Notes on a nanobody against the putative mRNA interferase YoeB

The site on the putative mRNA interferase YoeB from Bacteroidota posed a problem of mixed chemistry. Its helices and strands set hydrophobic side chains among charged and polar ones, and a binder that covers such a surface must make up for the water it strips from the polar groups. Every structure and binding outcome described here came from computational prediction rather than measurement.

Target sequence, possibly a single domain of the protein: MGYGKFQITFTEKAITHLSFWQKSGNKVIIKKIEQLPESISNTPAEGIGKPELLKHELAGRYSRRISHEHRIVYRVDGDTVYILSLKGNY

Starting nanobody: QVQLVESGGGLVQTGGSLRLSCAASGRLFKFFPSGWFRQAPGKEREFVSSISSNGGSTFYANSVKGRFTISRDNAKNTVYLQMNSLKAEDTAVYYCAAGYQATVGGEPILEVLYWGQGTQVTVSS

The two are predicted to dock like this:
């Protein structure tokens, strides 16, 4: 994979989730978390993990599946993608 | 999960050049903004330069604009600081950093999550 068109920035909340997963040692989830941001940076609205545009209080944000129980949630602002969450199902 | 190791420091005369390298470990480094800070003896650590995760945006402290250039090569997991026209006031320990971008008062700020151990730069007359 080459470098994406969009910058990736992790919020404080996303950083705490990333630390949680690294500490957990769950290799399956860690691998997904490494793969999803690369796909997101190339094509924020399309790609692996069944991208979905969220509604209601989360309108304007996207999610993709990490696992049955967990999603990556992000928003796009200009040329930057903000990763908002890496844990939980929305 | 991200470890940063700086290299390229040393002794150089005023007007000279040095290139610092920051080798990162960890597969997620390419998704973090990164940058350089420096600390002179008896002073607080100060921002020098930052670069976005994909290298598309760069920022510099006013004291180094036009003399220093930050770059990154995500295939090599490395960030560089090219330092030209060095002055005595550039003498400091230079630290590589990675983290996330925040905005304070309309200015982009690198909020640091990971620090390197530092490399000494000494500029003499």
């Amino acid at each position: 994979m080459g470098y994406g068109k969009f910058q990736i920035t992790f919020t404080e909340k996303a950083i705490t989730h990333l630390s949680f997963w690294q500490k957990s040692g769950n290799k399956v989830i860690i691998k997904k978390i490494e793969q999803l941001p690369e796909s997101i940076s190339n094509t924020p609205a399309e790609g692996i993990g069944k991208p979905e545009l969220l509604k209601h209080e989360l309108a304007g944000r996207y999610s993709r599946r990490i696992s049955h129980e967990h999603r990556i949630v992000y928003r796009v602002d200009g040329d930057t993608v903000y990763i908002l969450s890496l844990k939980g199902n929305y | 999960q991200v470890q940063l190791v700086e290299s390229g420091g040393g002794l150089v005369q005023t007007g000279g050049s040095l290139r610092l390298s920051c080798a990162a470990s960890g597969r997620l480094f390419k998704f973090f903004p990164s940058g350089w800070f420096r600390q002179a003896p008896g002073k607080e650590r100060e921002f020098v330069s930052s670069i976005s995760s994909n290298g598309g945006s760069t920022f510099y402290a006013n004291s180094v604009k036009g003399r220093f250039t930050i770059s990154r090569d995500n295939a090599k997991n490395t960030v560089y600081l090219q330092m030209n026209s060095l002055k005595a006031e550039d003498t400091a320990v230079y630290y590589c950093a990675a983290g996330y971008q925040a905005t304070v008062g309309g200015e982009p700020i690198l909020e640091v999550l990971y620090w390197g151990q530092g490399t000494q730069v000494t500029v003499s007359s």

Numbering runs sequentially along each chain, without an antibody scheme. Target residues are labelled as such, and all others are the binder's.

In the starting model, CDR1 laid L28, F31 and F32 against largely hydrophobic surface, while R27 and K30 formed salt bridges to target E34 and E38, respectively. S52 and S53 of CDR2 met the target strand at Q7 and I8. Y100 and L113 of CDR3 rested on target I15. This design was the current lead at the outset, and each step was compared with the lead of its time.

Step 1, L28E+F31L+F32V in CDR1, was predicted to bind worse. The original residues had covered target I8, F10, I15, L18 and P37, along with nearby glutamates. The variant could not be placed reliably. Shrinking both rings and putting an acid beside target E34 were plausible costs, but their effects could not be separated.

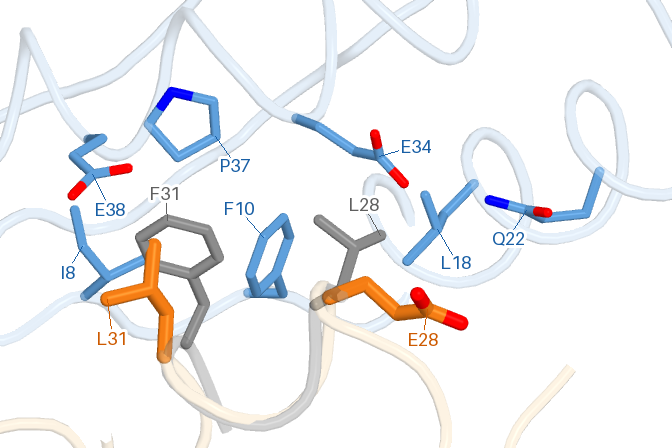
F31L and L28E are overlaid on the earlier pose near target I8, F10, L18 and E34, with old side chains gray, new ones orange and target residues blue. Only one of the repeated predictions is pictured each time, with dashes for its possible hydrogen bonds; the text counts only contacts that most of the models share.

Step 2 made the CDR1 swap R27Y, and computed binding went down. The arginine had lain against target E34 and paired with its charge. The tyrosine variant gave no trustworthy pose, but a neutral ring cannot form that salt bridge, which may account for the decline.

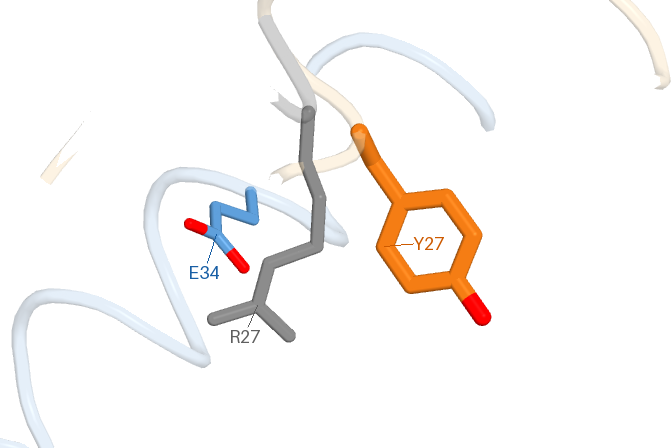
R27Y is shown beside target E34.

In step 3, S52Y+T103A, spanning CDR2 and CDR3, was predicted to bind far better. S52 had touched only target Q7. The tyrosine kept that contact and reached target loop residue D79, packing against it and forming a hydrogen bond. S53 also gained hydrogen bonds to target Q7, and P33 settled on target T9. T103 had made no stable contact and A103 only grazed target Y82, so the tyrosine looked the likelier contributor, though this step did not isolate it. Both swaps entered the current lead.

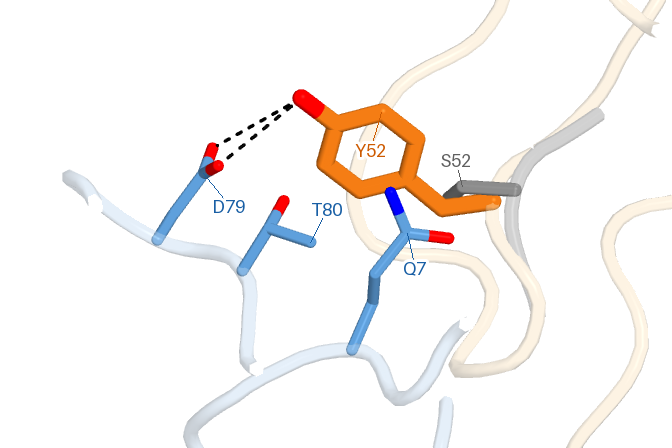
S52Y is shown with target Q7, D79 and T80.

Step 4 tried Y52H, and predicted binding was greatly reduced. The histidine held neither target Q7 nor D79, and the binder shifted. R27 traded its salt bridge with target E34 for one with E38, and F31 left target F10. In this background the shorter ring apparently could not hold CDR2 in place.

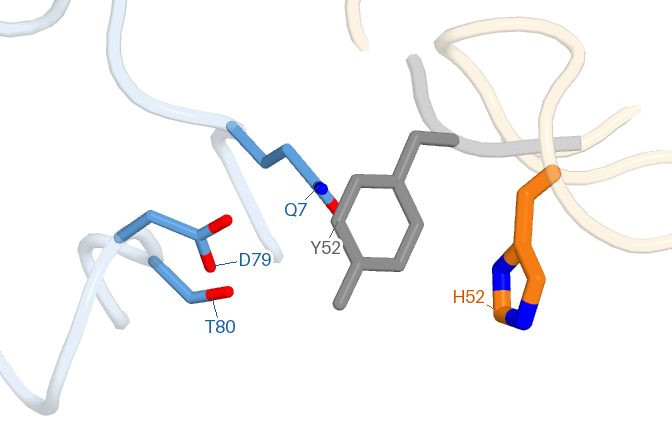
Y52H is shown with target Q7, D79 and T80.

With S53N in CDR2, step 5, computed binding fell sharply. The serine had hydrogen bonded to target Q7 and the backbone of target I8, and its own backbone had also bonded to that glutamine. No dependable pose emerged for the variant. Asparagine is also polar, but it was probably too large for such a close approach to the strand.

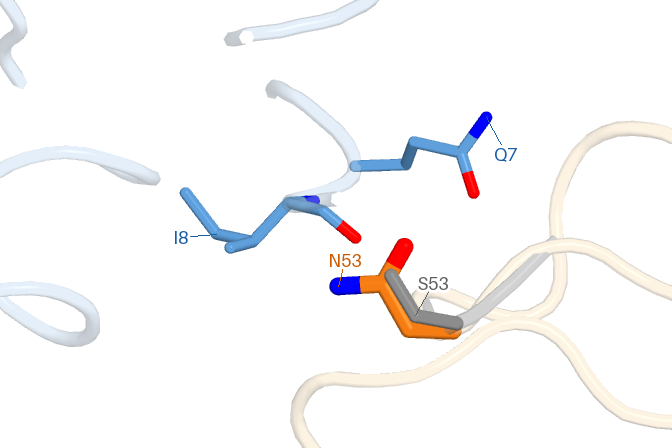
S53N is overlaid on the earlier pose beside target Q7 and I8.

Step 6, L28F in CDR1, was predicted to boost binding. Leucine had touched target L18 and E34, and phenylalanine extended that patch to target Q22, I30 and I33. The broader ring seemed to fill this helical surface more completely. Nearby, R27 moved its packing from target E34 to I30 while keeping its salt bridge, and K30 gained a bridge to target E34. The current lead became S52Y+T103A+L28F.

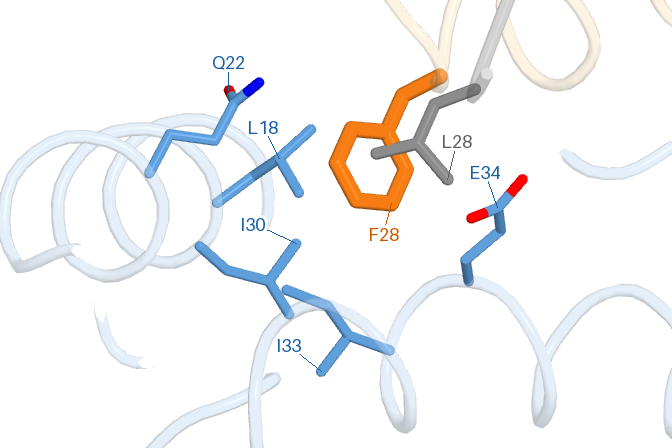
L28F is shown among target L18, Q22, I30, I33 and E34.

Step 7 combined R27V+P33L+V104A and was predicted to diminish binding. In CDR1, V27 touched target E34 but could not pair with its charge, and L33 only brushed the strand where proline had rested on target T9. Position 104 in CDR3 made no lasting contact in either form. F28 also lost target I30, and K30 lost target E34. The missing charge at 27 echoed step 2, though the other swaps may have contributed.

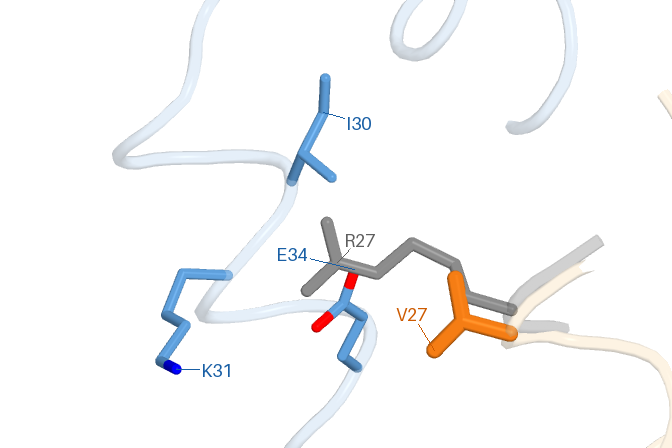
R27V is shown with target I30, K31 and E34.

Step 8, F28L+F32L+P33A in CDR1, was predicted to bind much worse. Position 28 gave up its broad patch for just target L18 and S19, position 32 went from target F10 and L18 to I15, and A33 lost hold of target T9. The binder shifted, with F31 leaving target I8. Making these side chains smaller together probably removed too much of the loop's packing surface.

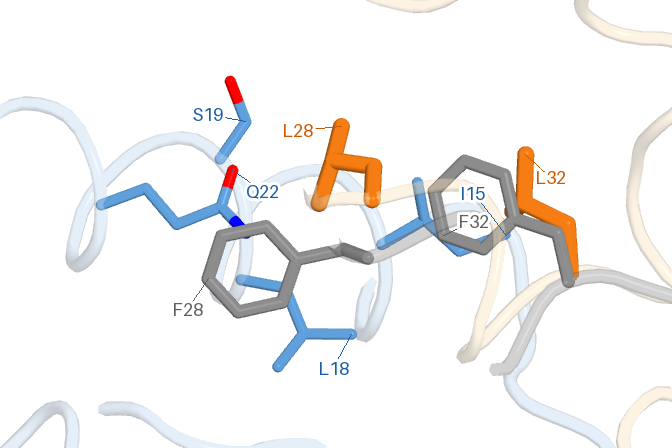
F28L and F32L are shown near target I15, L18, S19 and Q22, with the old binder overlaid on the new pose.

For step 9, Y52H+N54I+Y100N, computed binding dropped steeply. In CDR2, H52 hydrogen bonded to target Q7 but did not reach D79, and I54 lost the asparagine's contacts with target Q7 and the G4 backbone. In CDR3, N100 left target I15 for T9 and the F10 backbone. The K30 salt bridges disappeared too. The new polar contacts apparently did not repay these losses, but no single swap could be blamed.

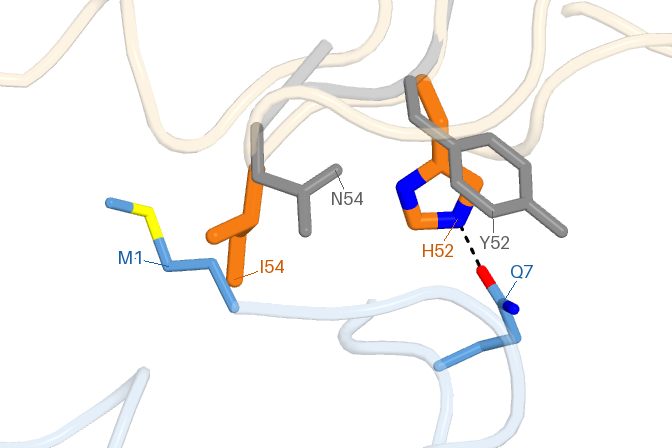
N54I and Y52H are shown near target M1 and Q7, with the old binder overlaid on the new pose.

Step 10 made the swap Y52S, and predicted binding was strongly reduced. Serine touched and hydrogen bonded to target Q7, but the link to target D79 was gone, as was the S53 backbone bond to target Q7. Because A103 stayed in place, this reversal isolated position 52 and supported the tyrosine as the main source of the gain in step 3.

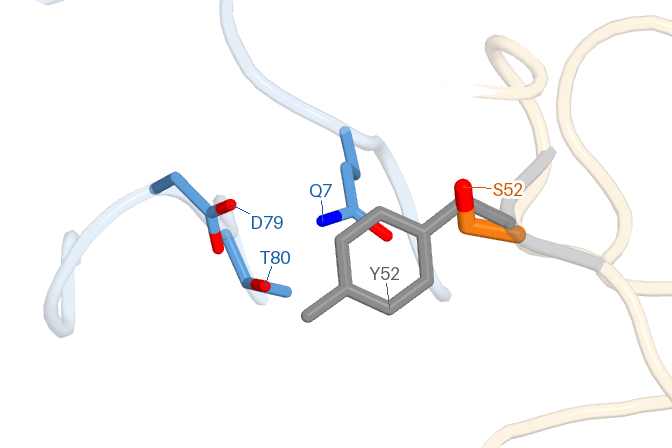
Y52S is shown with target Q7, D79 and T80.

Step 11, F31Y in CDR1, left predicted binding about unchanged. The ring still lay on target I8, F10, E34 and P37, and the added hydroxyl allowed hydrogen bonds to the target backbone at E34 and E38. Packing against target E38 and the K30 salt bridge to it were lost, so gains and losses may have cancelled. The current lead stayed as it was.

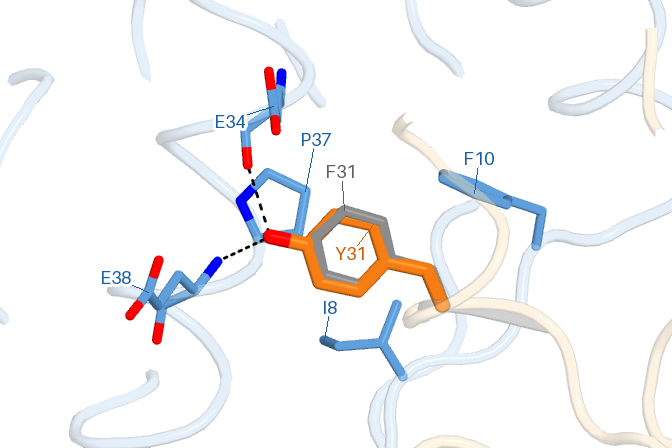
F31Y is shown among target I8, F10, E34, P37 and E38.

In step 12, F31Y+A103M+L113T was predicted to bind better. Y31 made the same backbone bonds as in step 11, and K30 again lost its bridge to target E38, while R27 replaced K30 in packing on target E34. In CDR3, M103 grazed target Y82 where alanine had made no stable contact, and T113 only skimmed target I15 where leucine had packed. Since F31Y alone had been neutral, the gain presumably required one or both CDR3 swaps, but their faint contacts did not explain it. All three were carried into the current lead.

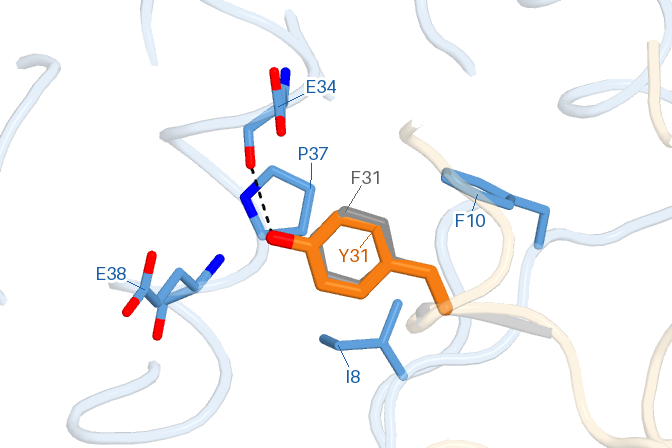
F31Y is shown with target I8, F10, E34, P37 and E38.

Step 13 introduced F28W+Y114I, and computed binding went down. Tryptophan kept target L18, I33 and E34 but lost Q22 and I30, and neighbouring K30 and Y31 lost their interactions with target E34. In CDR3, position 114 gave up a faint touch on target I15. The indole may have been too bulky for a space that suited phenylalanine, although it was not tested alone.

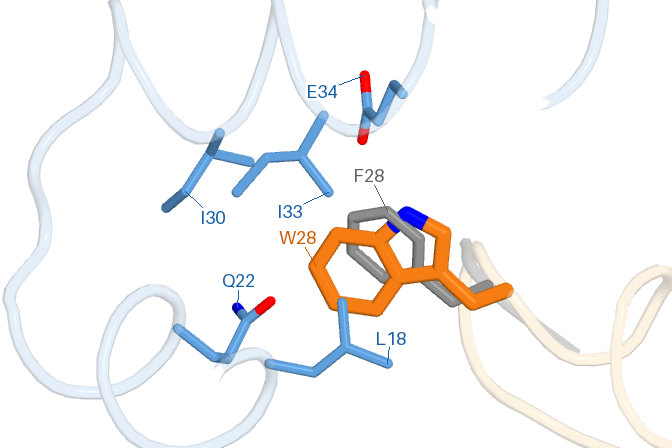
F28W is shown among target L18, Q22, I30, I33 and E34.

Step 14 applied Y52H to the current lead, and predicted binding was essentially unchanged. Histidine lost target D79 but packed on and hydrogen bonded to target Q7. The contrast with step 4 suggested that the swaps adopted since then had made the interface less dependent on the tyrosine. It also showed that the bond to target D79 was dispensable in at least one background. The current lead kept Y52.

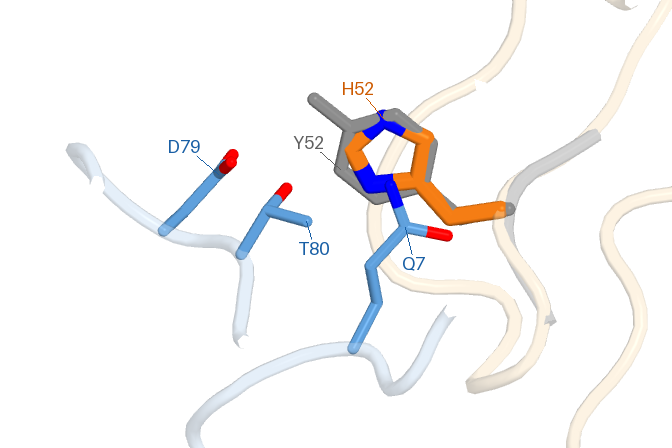
Y52H is shown beside target Q7, D79 and T80.

Step 15, S53T, was predicted to bind far worse. Threonine kept its backbone bond to target Q7 and the bond to the target I8 backbone, and it added packing on that isoleucine. However, the side-chain bond to target Q7 vanished, Y52 lost target D79, and Q101 lost its bond to target Q7. As with asparagine, extra bulk seemed to disturb a tight polar network, here through a single methyl group.

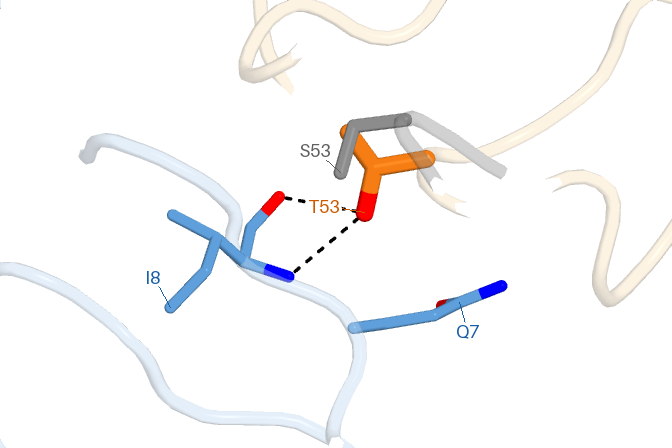
S53T is shown with target Q7 and I8.

Step 16 paired R27H+Y31K in CDR1 and was predicted to diminish binding greatly. H27 lost the arginine's hold on target I30 and E34. K31 left the patch around target I8, F10 and P37 to touch target Y3 and form a salt bridge with target E38, and the binder adopted a different pose. The new charge pair was apparently a poor exchange for the ring and the arginine together.

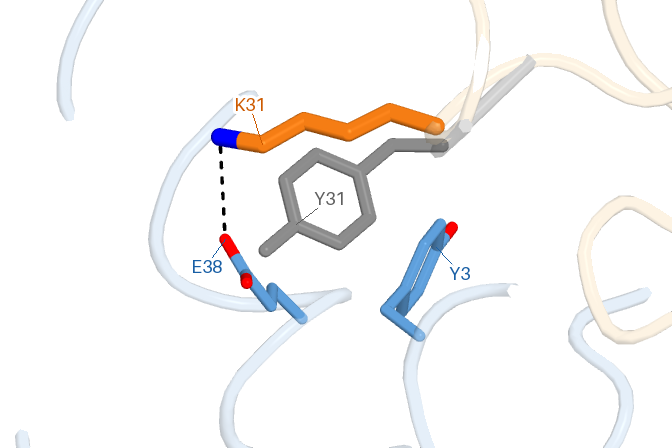
Y31K is shown near target Y3 and E38, with the old binder overlaid on the new pose.

With Y100D in CDR3, step 17, computed binding went far down. Tyrosine had packed against target E12 and I15, whereas aspartate only skimmed the target from T9 to E12. Neighbouring Q101 lost its packing on target T9 and its bond to target Y82. The swap removed a broad ring and placed a negative charge near a glutamate, and either could have been costly.

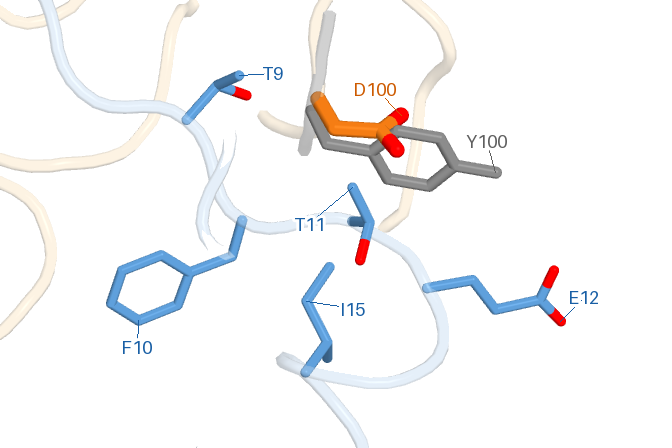
Y100D is shown with target T9, F10, T11, E12 and I15.

Step 18, Y31N+F32L+S53G across CDR1 and CDR2, was predicted to bind much worse. The rings had covered target I8, F10, I15, L18 and P37, and the serine had hydrogen bonded to the target strand. The variant had no reliable placement. Loss of both aromatic packing and the serine hydroxyl was a reasonable explanation, with their shares unknown.

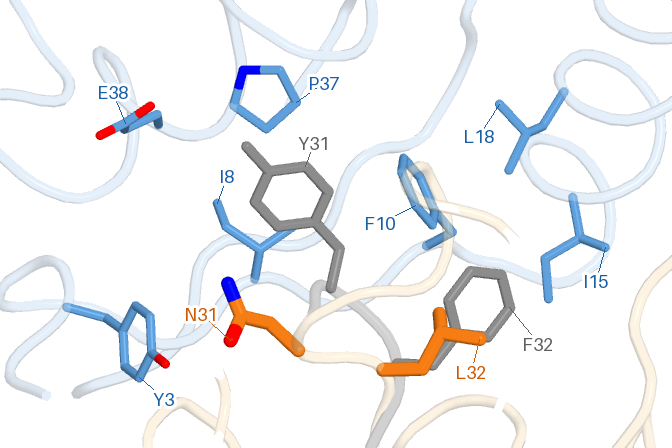
Y31N and F32L are overlaid on the earlier pose near target I8, F10, I15, L18 and P37.

The best design overall was the lead from step 12, carrying L28F+F31Y+S52Y+T103M+L113T relative to the start. It was predicted to bind far better than the starting nanobody, and its interface was modelled with confidence.

Final sequence: QVQLVESGGGLVQTGGSLRLSCAASGRFFKYFPSGWFRQAPGKEREFVSSIYSNGGSTFYANSVKGRFTISRDNAKNTVYLQMNSLKAEDTAVYYCAAGYQAMVGGEPILEVTYWGQGTQVTVSS

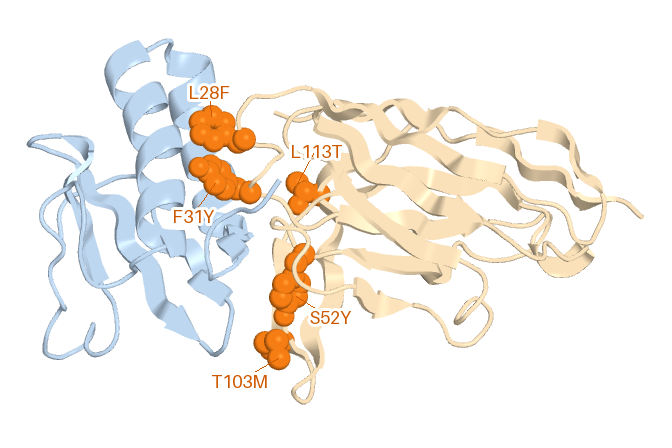
The whole final complex is shown with the target pale blue, the binder pale orange and the side chains that differ from the start as orange spheres.

Taken together, the predictions favored an aromatic CDR1 over the target's hydrophobic surface, with positive charge at its edge. That meant phenylalanine at 28 against target L18, I30 and I33, phenylalanine or tyrosine at 31 over target I8, F10 and P37, and arginine at 27 paired with target E34, which K30 also reached. F32 and P33 completed the packing, although neither was varied alone.

Along the target strand, the predictions favored the small hydroxyl side chain of serine at 53. Tyrosine was the most dependable residue at 52, spanning target Q7 and D79, and histidine matched it only in the final background. In CDR3 they favored tyrosine at 100 against target E12 and I15, beside Q101 and its hydrogen bonds to target Q7, T80 and Y82. M103 and T113 came with a gain, but their roles remained unclear.

The changes to avoid, by these predictions, were extra bulk at 53, serine at 52, aspartate at 100 and loss of the arginine at 27. Combinations that put tryptophan at 28, or replaced the CDR1 rings with smaller or charged side chains, were also disfavored.